# A helical minibinder for a Eubacteriales metal-binding protein

This site on a metal-binding protein from Eubacteriales mixes exposed hydrophobic side chains with acidic ones, many of them on loops. A binder has to cover the greasy surface while leaving the nearby carboxylates and backbone groups with water or polar partners. All structures and outcomes here are computed predictions, and none has been checked by experiment.

Target sequence: MTDLEKLKEVALACGFSHVGNLDVDTVQVRIEVRDACAVDKCHAYNKNWVCPPACGTLEECESTMRKYKMGLILQTTGELEDSFDIEGMEELQKNHSQNMHDFTDKAKELYPNSLVLGDSACRYCKDCTYPDAPCRFPNRQSPAMEAYGMVVSDVCRDNDIPYYYGPGTLTYVGCILVE

Starting binder, 66 residues: GRGIRILKRYVAEGNLEAAAERVRYLASVNLHLGNEEEVAEQFRELRENFSPSVAARLIRTVEEFR

This is the structural model for those sequences.
């Protein structure tokens, strides 16, 4: 049985601003979210082991996700100088990525079968080995929640944690699913 | 703040297209995420920091993109 309270303490120690419980039964998978990945606005589609198509079809992703019952929503919230502060958003995203990387290593030691989902393409390696060689760190793969068809704002709302923390703030979100 | 300063610099240089591109990109991200309150805040900040005609043009680029 997974000790969610201990895992929350680990997450907060890694630097996440907010941590909430995630009930997998509340998550609705939407094809239109996965279709948005295929438009390739982030330029990561078909370029790494965690984005489509390498992460699998939406059906395969949903099947994998539904093997879990619970987890945590992991948030890194920061203040921006104004609503157009792209540089501040990038700095915050780097902080969130570091929080997720530190947490993934610790969480996988505790629960090797857990599933960690991030906010965007994998940022662990500078140059991904896909498709020419196997992933260098398969245990650290963290597909985006959106690649799994998740609407992140709905996931937060349906699990009673805010997605928006007020004017002048931005929140990056990831999650971990556990047995 | 920094984002508004960068937009003001583009406007002062006469590069309204660069300003519009930054506004359009950031607003589209918030619209994709379903964060309509943040889009409204973005529009408020544009109206407060730019002339009515410049603000209207920048806001229109978001509305036309959507």
């Amino acid at each position: 049985m997974t000790d969610l309270e201990k895992l929350k303490e680990v997450a907060l120690a890694c630097g996440f601003s907010h941590v909430g419980n995630l009930d997998v039964d509340t998550v609705q998978v939407r094809i239109e979210v996965r279709d948005a990945c295929a438009v390739d606005k982030c330029h990561a589609y078909n370029k790494n082991w965690v984005c489509p198509p390498a992460c699998g079809t939406l059906e395969e992703c949903e099947s994998t996700m539904r093997k879990y019952k619970m987890g945590l929503i992991l948030q890194t919230t920061g203040e921006l100088e104004d609503s157009f502060d792209i540089e501040g958003m990038e700095e915050l995203q780097k902080n969130h990525s570091q929080n997720m990387h530190d947490f993934t290593d610790k969480a996988k030691e505790l629960y090797p079968n857990s599933l960690v989902l991030g906010d965007s393409a994998c940022r662990y390696c500078k140059d991904c080995t896909y498709p020419d060689a196997p992933c260098r760190f398969p245990n650290r793969q963290s597909p985006a929640m959106e690649a799994y068809g998740m609407v992140v704002s709905d996931v937060c709302r349906d699990n009673d944690i805010p997605y928006y923390y007020g004017p002048g703030t931005l929140t990056y979100v990831g999650c971990i699913l556990v047995e | 703040g920094r984002g508004i300063r960068i937009l003001k610099r583009y406007v002062a240089e006469g590069n309204l297209e660069a300003a519009a591109e930054r506004v359009r990109y950031l607003a589209s991200v918030n619209l994709h995420l379903g964060n309509e309150e943040e889009v409204a805040e973005q529009f408020r900040e544009l109206r407060e920091n730019f002339s009515p005609s410049v603000a209207a043009r920048l806001i229109r680029t978001v509305e036309e993109f959507r």

At the start, binder residues I4, L7, V23, L26, Q42 and L46 surround target F84. The binder's N-terminal backbone hydrogen-bonds to target E81 and D82, and its arginines pair with nearby acids. Each mutant is compared with the parent sequence, meaning the best design up to that point.

## Helix 2 and the start of helix 3

The first mutant changes N to L at position 30 in helix 2, where the asparagine has no consistent contact with the target. Predicted binding is essentially unchanged, and the parent sequence stays. The leucine only grazes target L170, probably burying too little surface to matter in this setting.

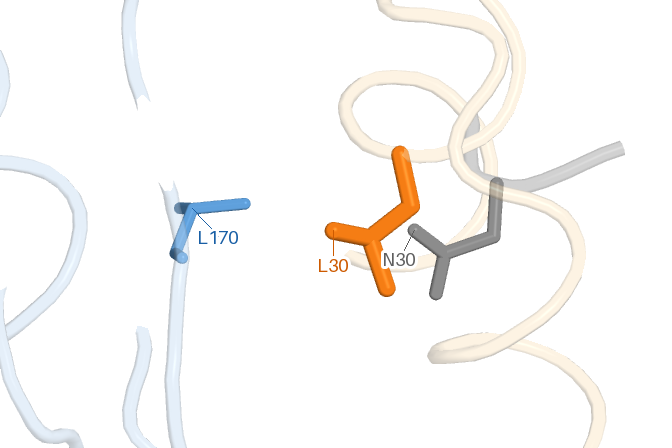
N to L at position 30 beside target L170, with the old side chain gray, the new one orange and the target's residues blue. In every panel, a dashed line is a polar contact in that particular model; a bond that most other predictions lack is treated as absent in the text.

One helical turn away, the change is L to A at position 26, where the leucine lies against target F84, I86 and M89. The modelled interaction gets much stronger, and this mutant becomes the parent sequence. Alanine still touches F84 and M89, while binder Y25 gains a hydrogen bond to target E90 and binder V29 reaches M89. The smaller side chain likely lets helix 2 settle against the target so that its neighbours can engage.

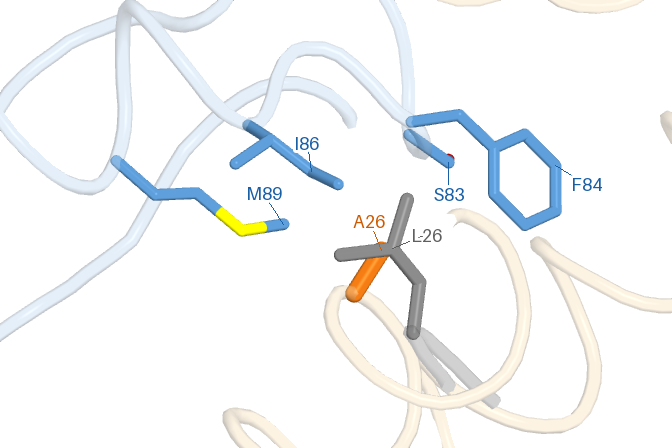
L to A at position 26, with target S83, F84, I86 and M89.

In helix 3, E to Q at position 37 removes the charge from a residue resting on target Y164. The modelled interface holds level, so the change is not kept. Glutamine meets the same ring, as its similar shape would suggest. Elsewhere, binder L33 gains target L170 while binder N35 loses target Y163 and Y164.

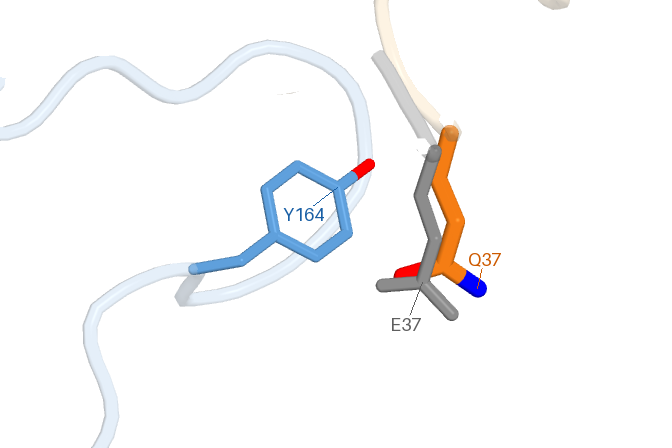
E to Q at position 37, with target Y164.

The next mutant combines V to G at position 23 with A to I at position 26. Both old residues touch target F84, and the alanine also touches M89. Predicted binding is sharply reduced, and the pair is dropped. Glycine hardly reaches F84, isoleucine contacts target S83, F84, I86 and M89, and binder Y25 loses its packing against target E90. Renewed bulk at 26 may hold the helix away, while glycine may loosen both the helix and the pocket around F84. The two effects cannot be separated here.

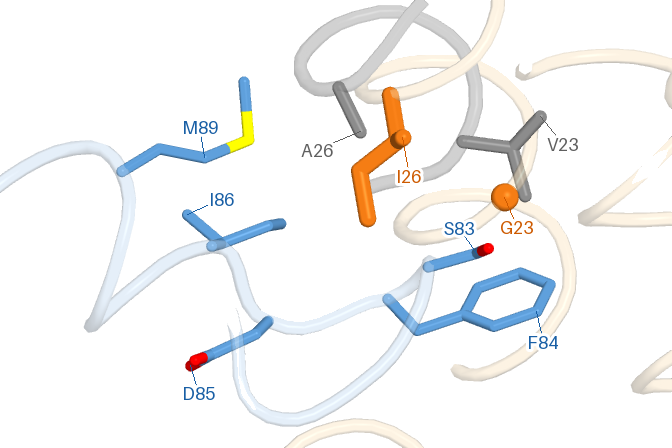
V to G at position 23 and A to I at position 26, with target S83, F84, D85, I86 and M89.

## The polar rim

G to S at position 1 comes with E to Q at position 45. The glycine backbone hydrogen-bonds to target D82, and the glutamate sits near that same acid while bonding to the side chain and backbone of target S83. The modelled interaction is about as strong as before, and neither change is retained. Serine lies against target E81 in place of the D82 bond, and glutamine keeps only the side-chain bond to S83. Relief of charge repulsion may be offset by the lost hydrogen bonds.

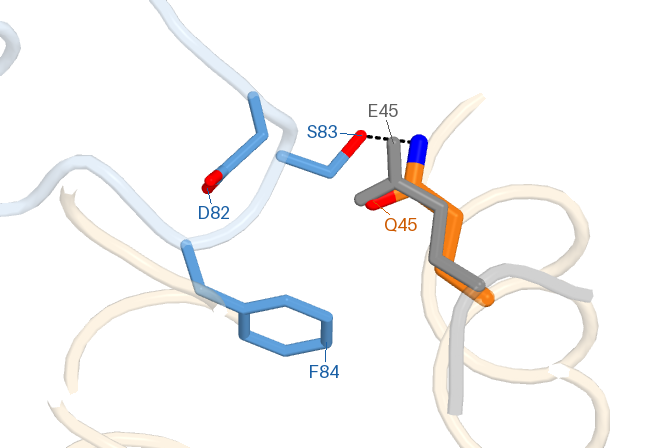
E to Q at position 45, with target D82, S83 and F84.

Another mutant pairs R to I at position 5 with Y to R at position 25. Binder R5 only brushes target E81, whereas Y25 contacts target I86 and hydrogen-bonds to E90. Predicted binding stays much the same, as does the choice of parent sequence. I5 has no stable partner, while R25 keeps the I86 contact and forms a salt bridge with E90. Arginine seems able to stand in for tyrosine, since both offer a nonpolar stretch ending in a hydrogen-bond donor.

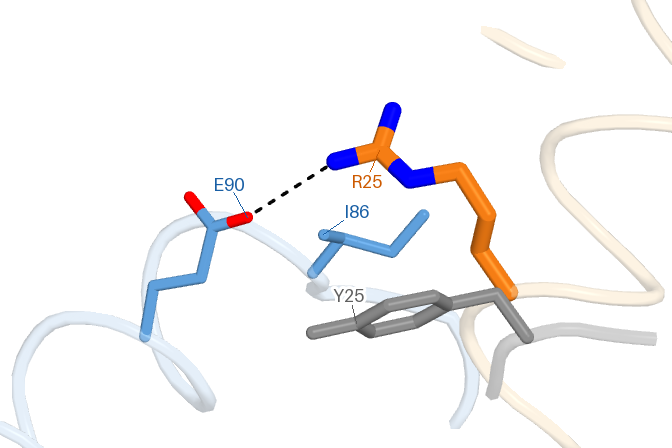
Y to R at position 25, with target I86 and E90.

H to F at position 32 is combined with E to D at position 38. The histidine skims target E146, and the glutamate hydrogen-bonds to target S83 and Y164. The modelled interface neither improves nor deteriorates appreciably, and both changes are left behind. Phenylalanine makes only glancing contact with target D119 and E146. The shorter aspartate loses the hydrogen bonds and just reaches Y164 and T169, which suggests that those bonds contribute little.

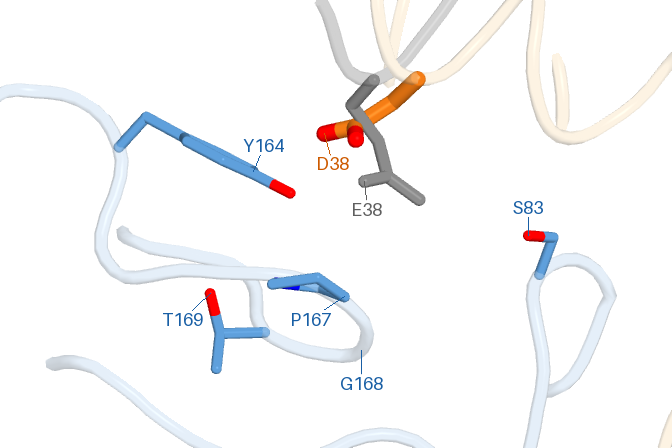
E to D at position 38, with target S83, Y164 and T169 among the residues drawn.

## Around the turn between helices 2 and 3

N to L at position 30 is now made in the parent sequence carrying A26, where the asparagine lightly touches target L170. The modelled interface improves, and the change is carried forward. Leucine packs against target M89, binder L33 gains target L170 and Y172, and binder A26 trades M89 for I86. The same change was neutral alongside L26, so its value depends on position 26, probably because alanine there lets the helix bring L30 within reach of M89.

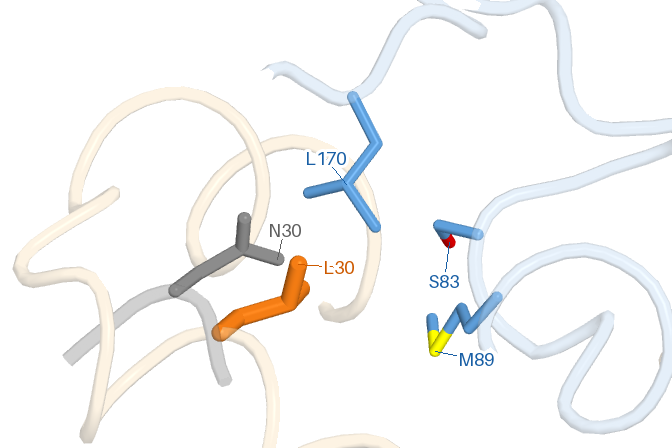
N to L at position 30, with target S83, M89 and L170.

E to N at position 36 alters a helix 3 residue with no lasting target contact. Predicted binding is effectively unchanged, and E36 stays. Asparagine finds no partner either, consistent with a position outside the interface.

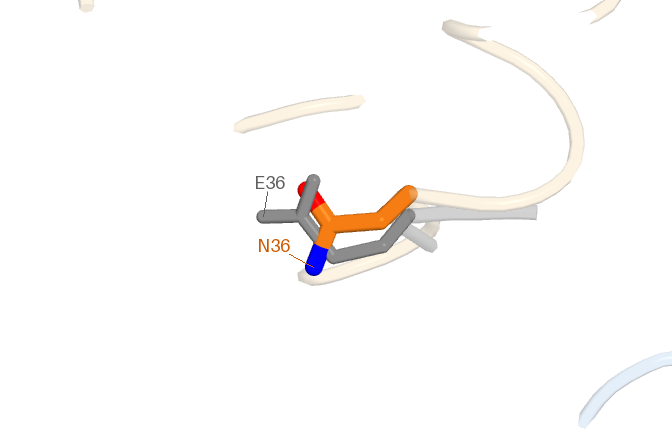
E to N at position 36, with no target residue close enough to be drawn.

## Contacts around the target's F84 loop

G to L at position 3 is made together with R to Y at position 22. The glycine backbone hydrogen-bonds to target D82, and the arginine lies on target I86 while forming a salt bridge with E87. The modelled interaction becomes far weaker, so the parent sequence stands. Leucine touches target F84 and D85, but backbone bonds from binder G1 and position 3 to D82, and from binder R2 to E81, disappear, along with R2's salt bridge to D85. Tyrosine keeps I86 without the charge pair. A displaced N-terminus and weaker charge matching could each contribute.

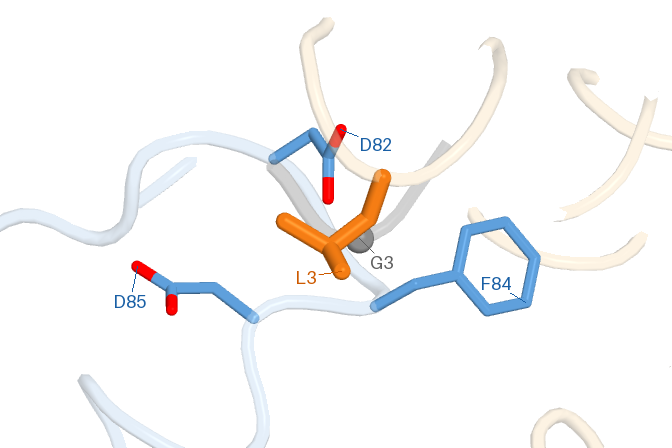
G to L at position 3, with target D82, F84 and D85.

Q to L at position 42 is paired with S to H at position 53. The glutamine contacts target S83 and F84 and hydrogen-bonds to the S83 backbone, while the serine, in helix 4, has no regular target contact. Predicted binding is reduced, and neither change is kept. Leucine preserves the packing but cannot make the hydrogen bond, binder A26 loses target I86, and histidine stays off the target. An unsatisfied backbone group is a plausible cause, though an indirect effect of H53 is not excluded.

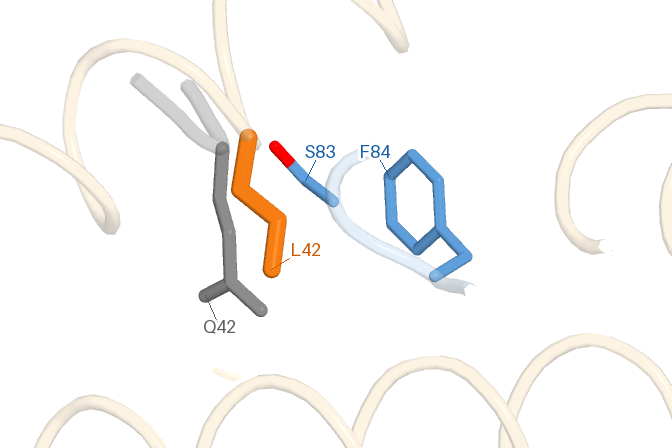
Q to L at position 42, with target S83 and F84.

## The target's Y164 loop and the binder's C-terminus

One mutant joins E to Q at position 37 with F to A at position 65. Here the glutamate contacts target Y163 and Y164 and hydrogen-bonds to Y163. The phenylalanine rests on target K41 and bonds to it through the backbone. The modelled interaction gets stronger, and both changes enter the parent sequence. Glutamine retains only Y164 and alanine scarcely reaches K41, so the contacts do not explain the gain. Q37 alone was neutral in an earlier parent sequence, but that does not establish which change matters here.

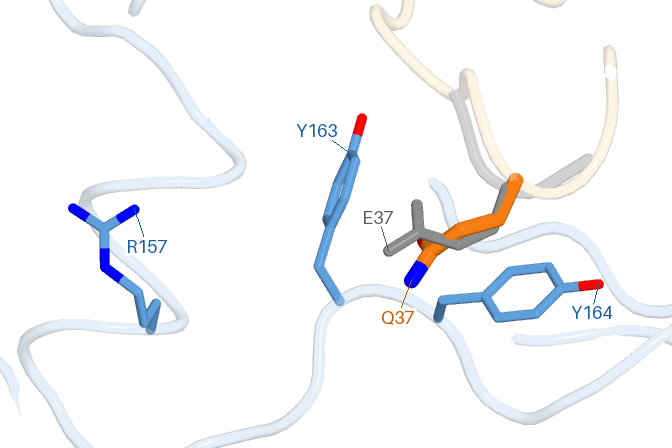
E to Q at position 37, with target R157, Y163 and Y164.

E to L at position 38 replaces a glutamate that now touches target S83 and hydrogen-bonds to Y164 and the G168 backbone. There is no clear shift in predicted binding, and E38 remains. Leucine settles on target L170, while binder E41 takes over the bonds to Y164 and G168, which may compensate.

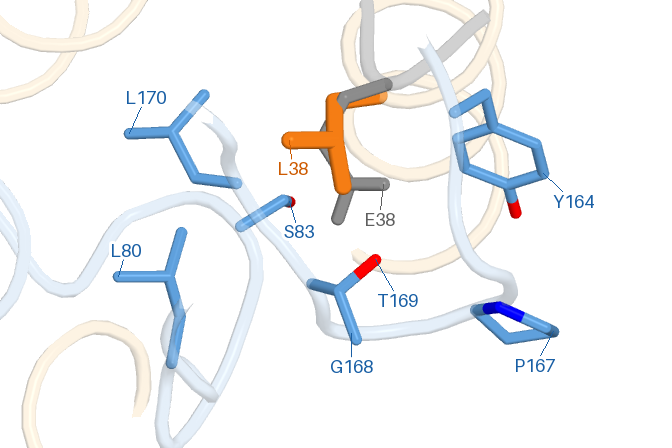
E to L at position 38, with target residues including S83, Y164, G168 and L170.

E to K at position 38 reverses the charge of the same partner of Y164 and G168. The modelled interface is about equal to that of the parent sequence, which is retained. Lysine runs along target Y164 and T169 and bonds to the T169 backbone, while binder E41 bonds to target S83 and Y164. The position apparently does not require a negative charge.

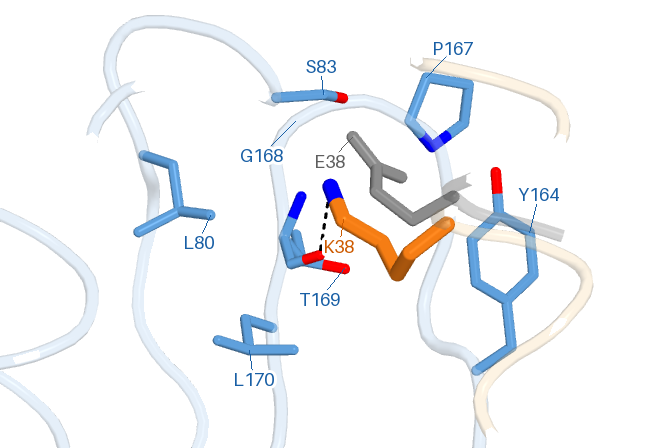
E to K at position 38, with target residues including S83, Y164 and T169.

E to Y at position 38 puts an aromatic ring in place of that glutamate and its bonds to the loop. The modelled interface deteriorates, and the change is discarded. Tyrosine contacts target Y164 and L170 and hydrogen-bonds to the T171 backbone, so it does not lack partners. Since aspartate, leucine and lysine are tolerated, the large, rigid ring may be harder to accommodate.

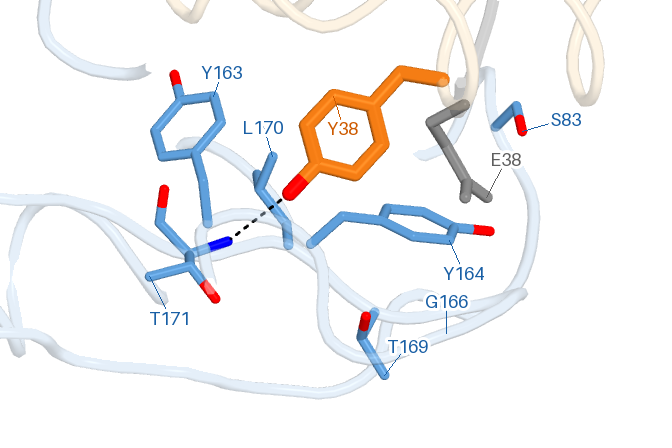
E to Y at position 38, with target residues including Y164, L170 and T171.

## The whole interface

The best design carries L to A at position 26, N to L at position 30, E to Q at position 37 and F to A at position 65. Its predicted binding is greatly improved over the start, and its interface is modelled with confidence.

Final sequence: GRGIRILKRYVAEGNLEAAAERVRYAASVLLHLGNEQEVAEQFRELRENFSPSVAARLIRTVEEAR

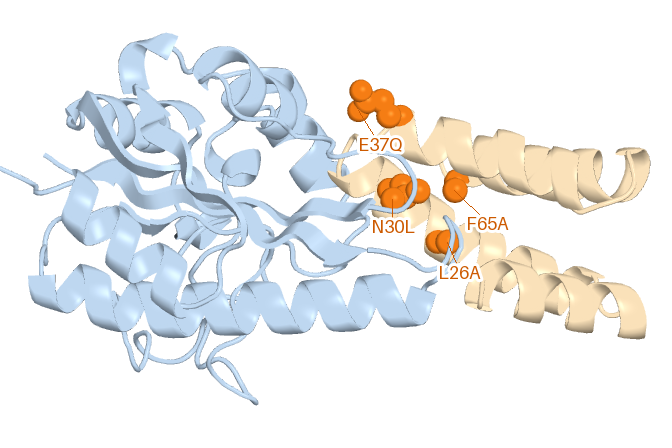
The final complex, with the target pale blue, the binder pale orange and the side chains that differ from the start as orange spheres.

The predictions favor a hydrophobic pocket around target F84, lined by binder I4, L7, V23 and L46, with a small residue at 26. With alanine there, nonpolar V29 and L30 cover target M89, and L33 reaches target L170 and Y172. Around this core, the best design keeps G3 in an N-terminus that bonds to target E81 and D82, arginines at 2 and 22 for target D85 and E87, a long hydrogen-bond donor at 25 for target E90, and glutamine at 42 for the target's S83 backbone. Binder Q37 and A65 are favored as a pair, and position 38 accepts acidic, basic or aliphatic side chains.

The predictions disfavor leucine at 26 and tyrosine at 38. They also disfavor glycine at 23 with isoleucine at 26, leucine at 3 with tyrosine at 22, and leucine at 42 with histidine at 53, although each of these is tested only as a pair.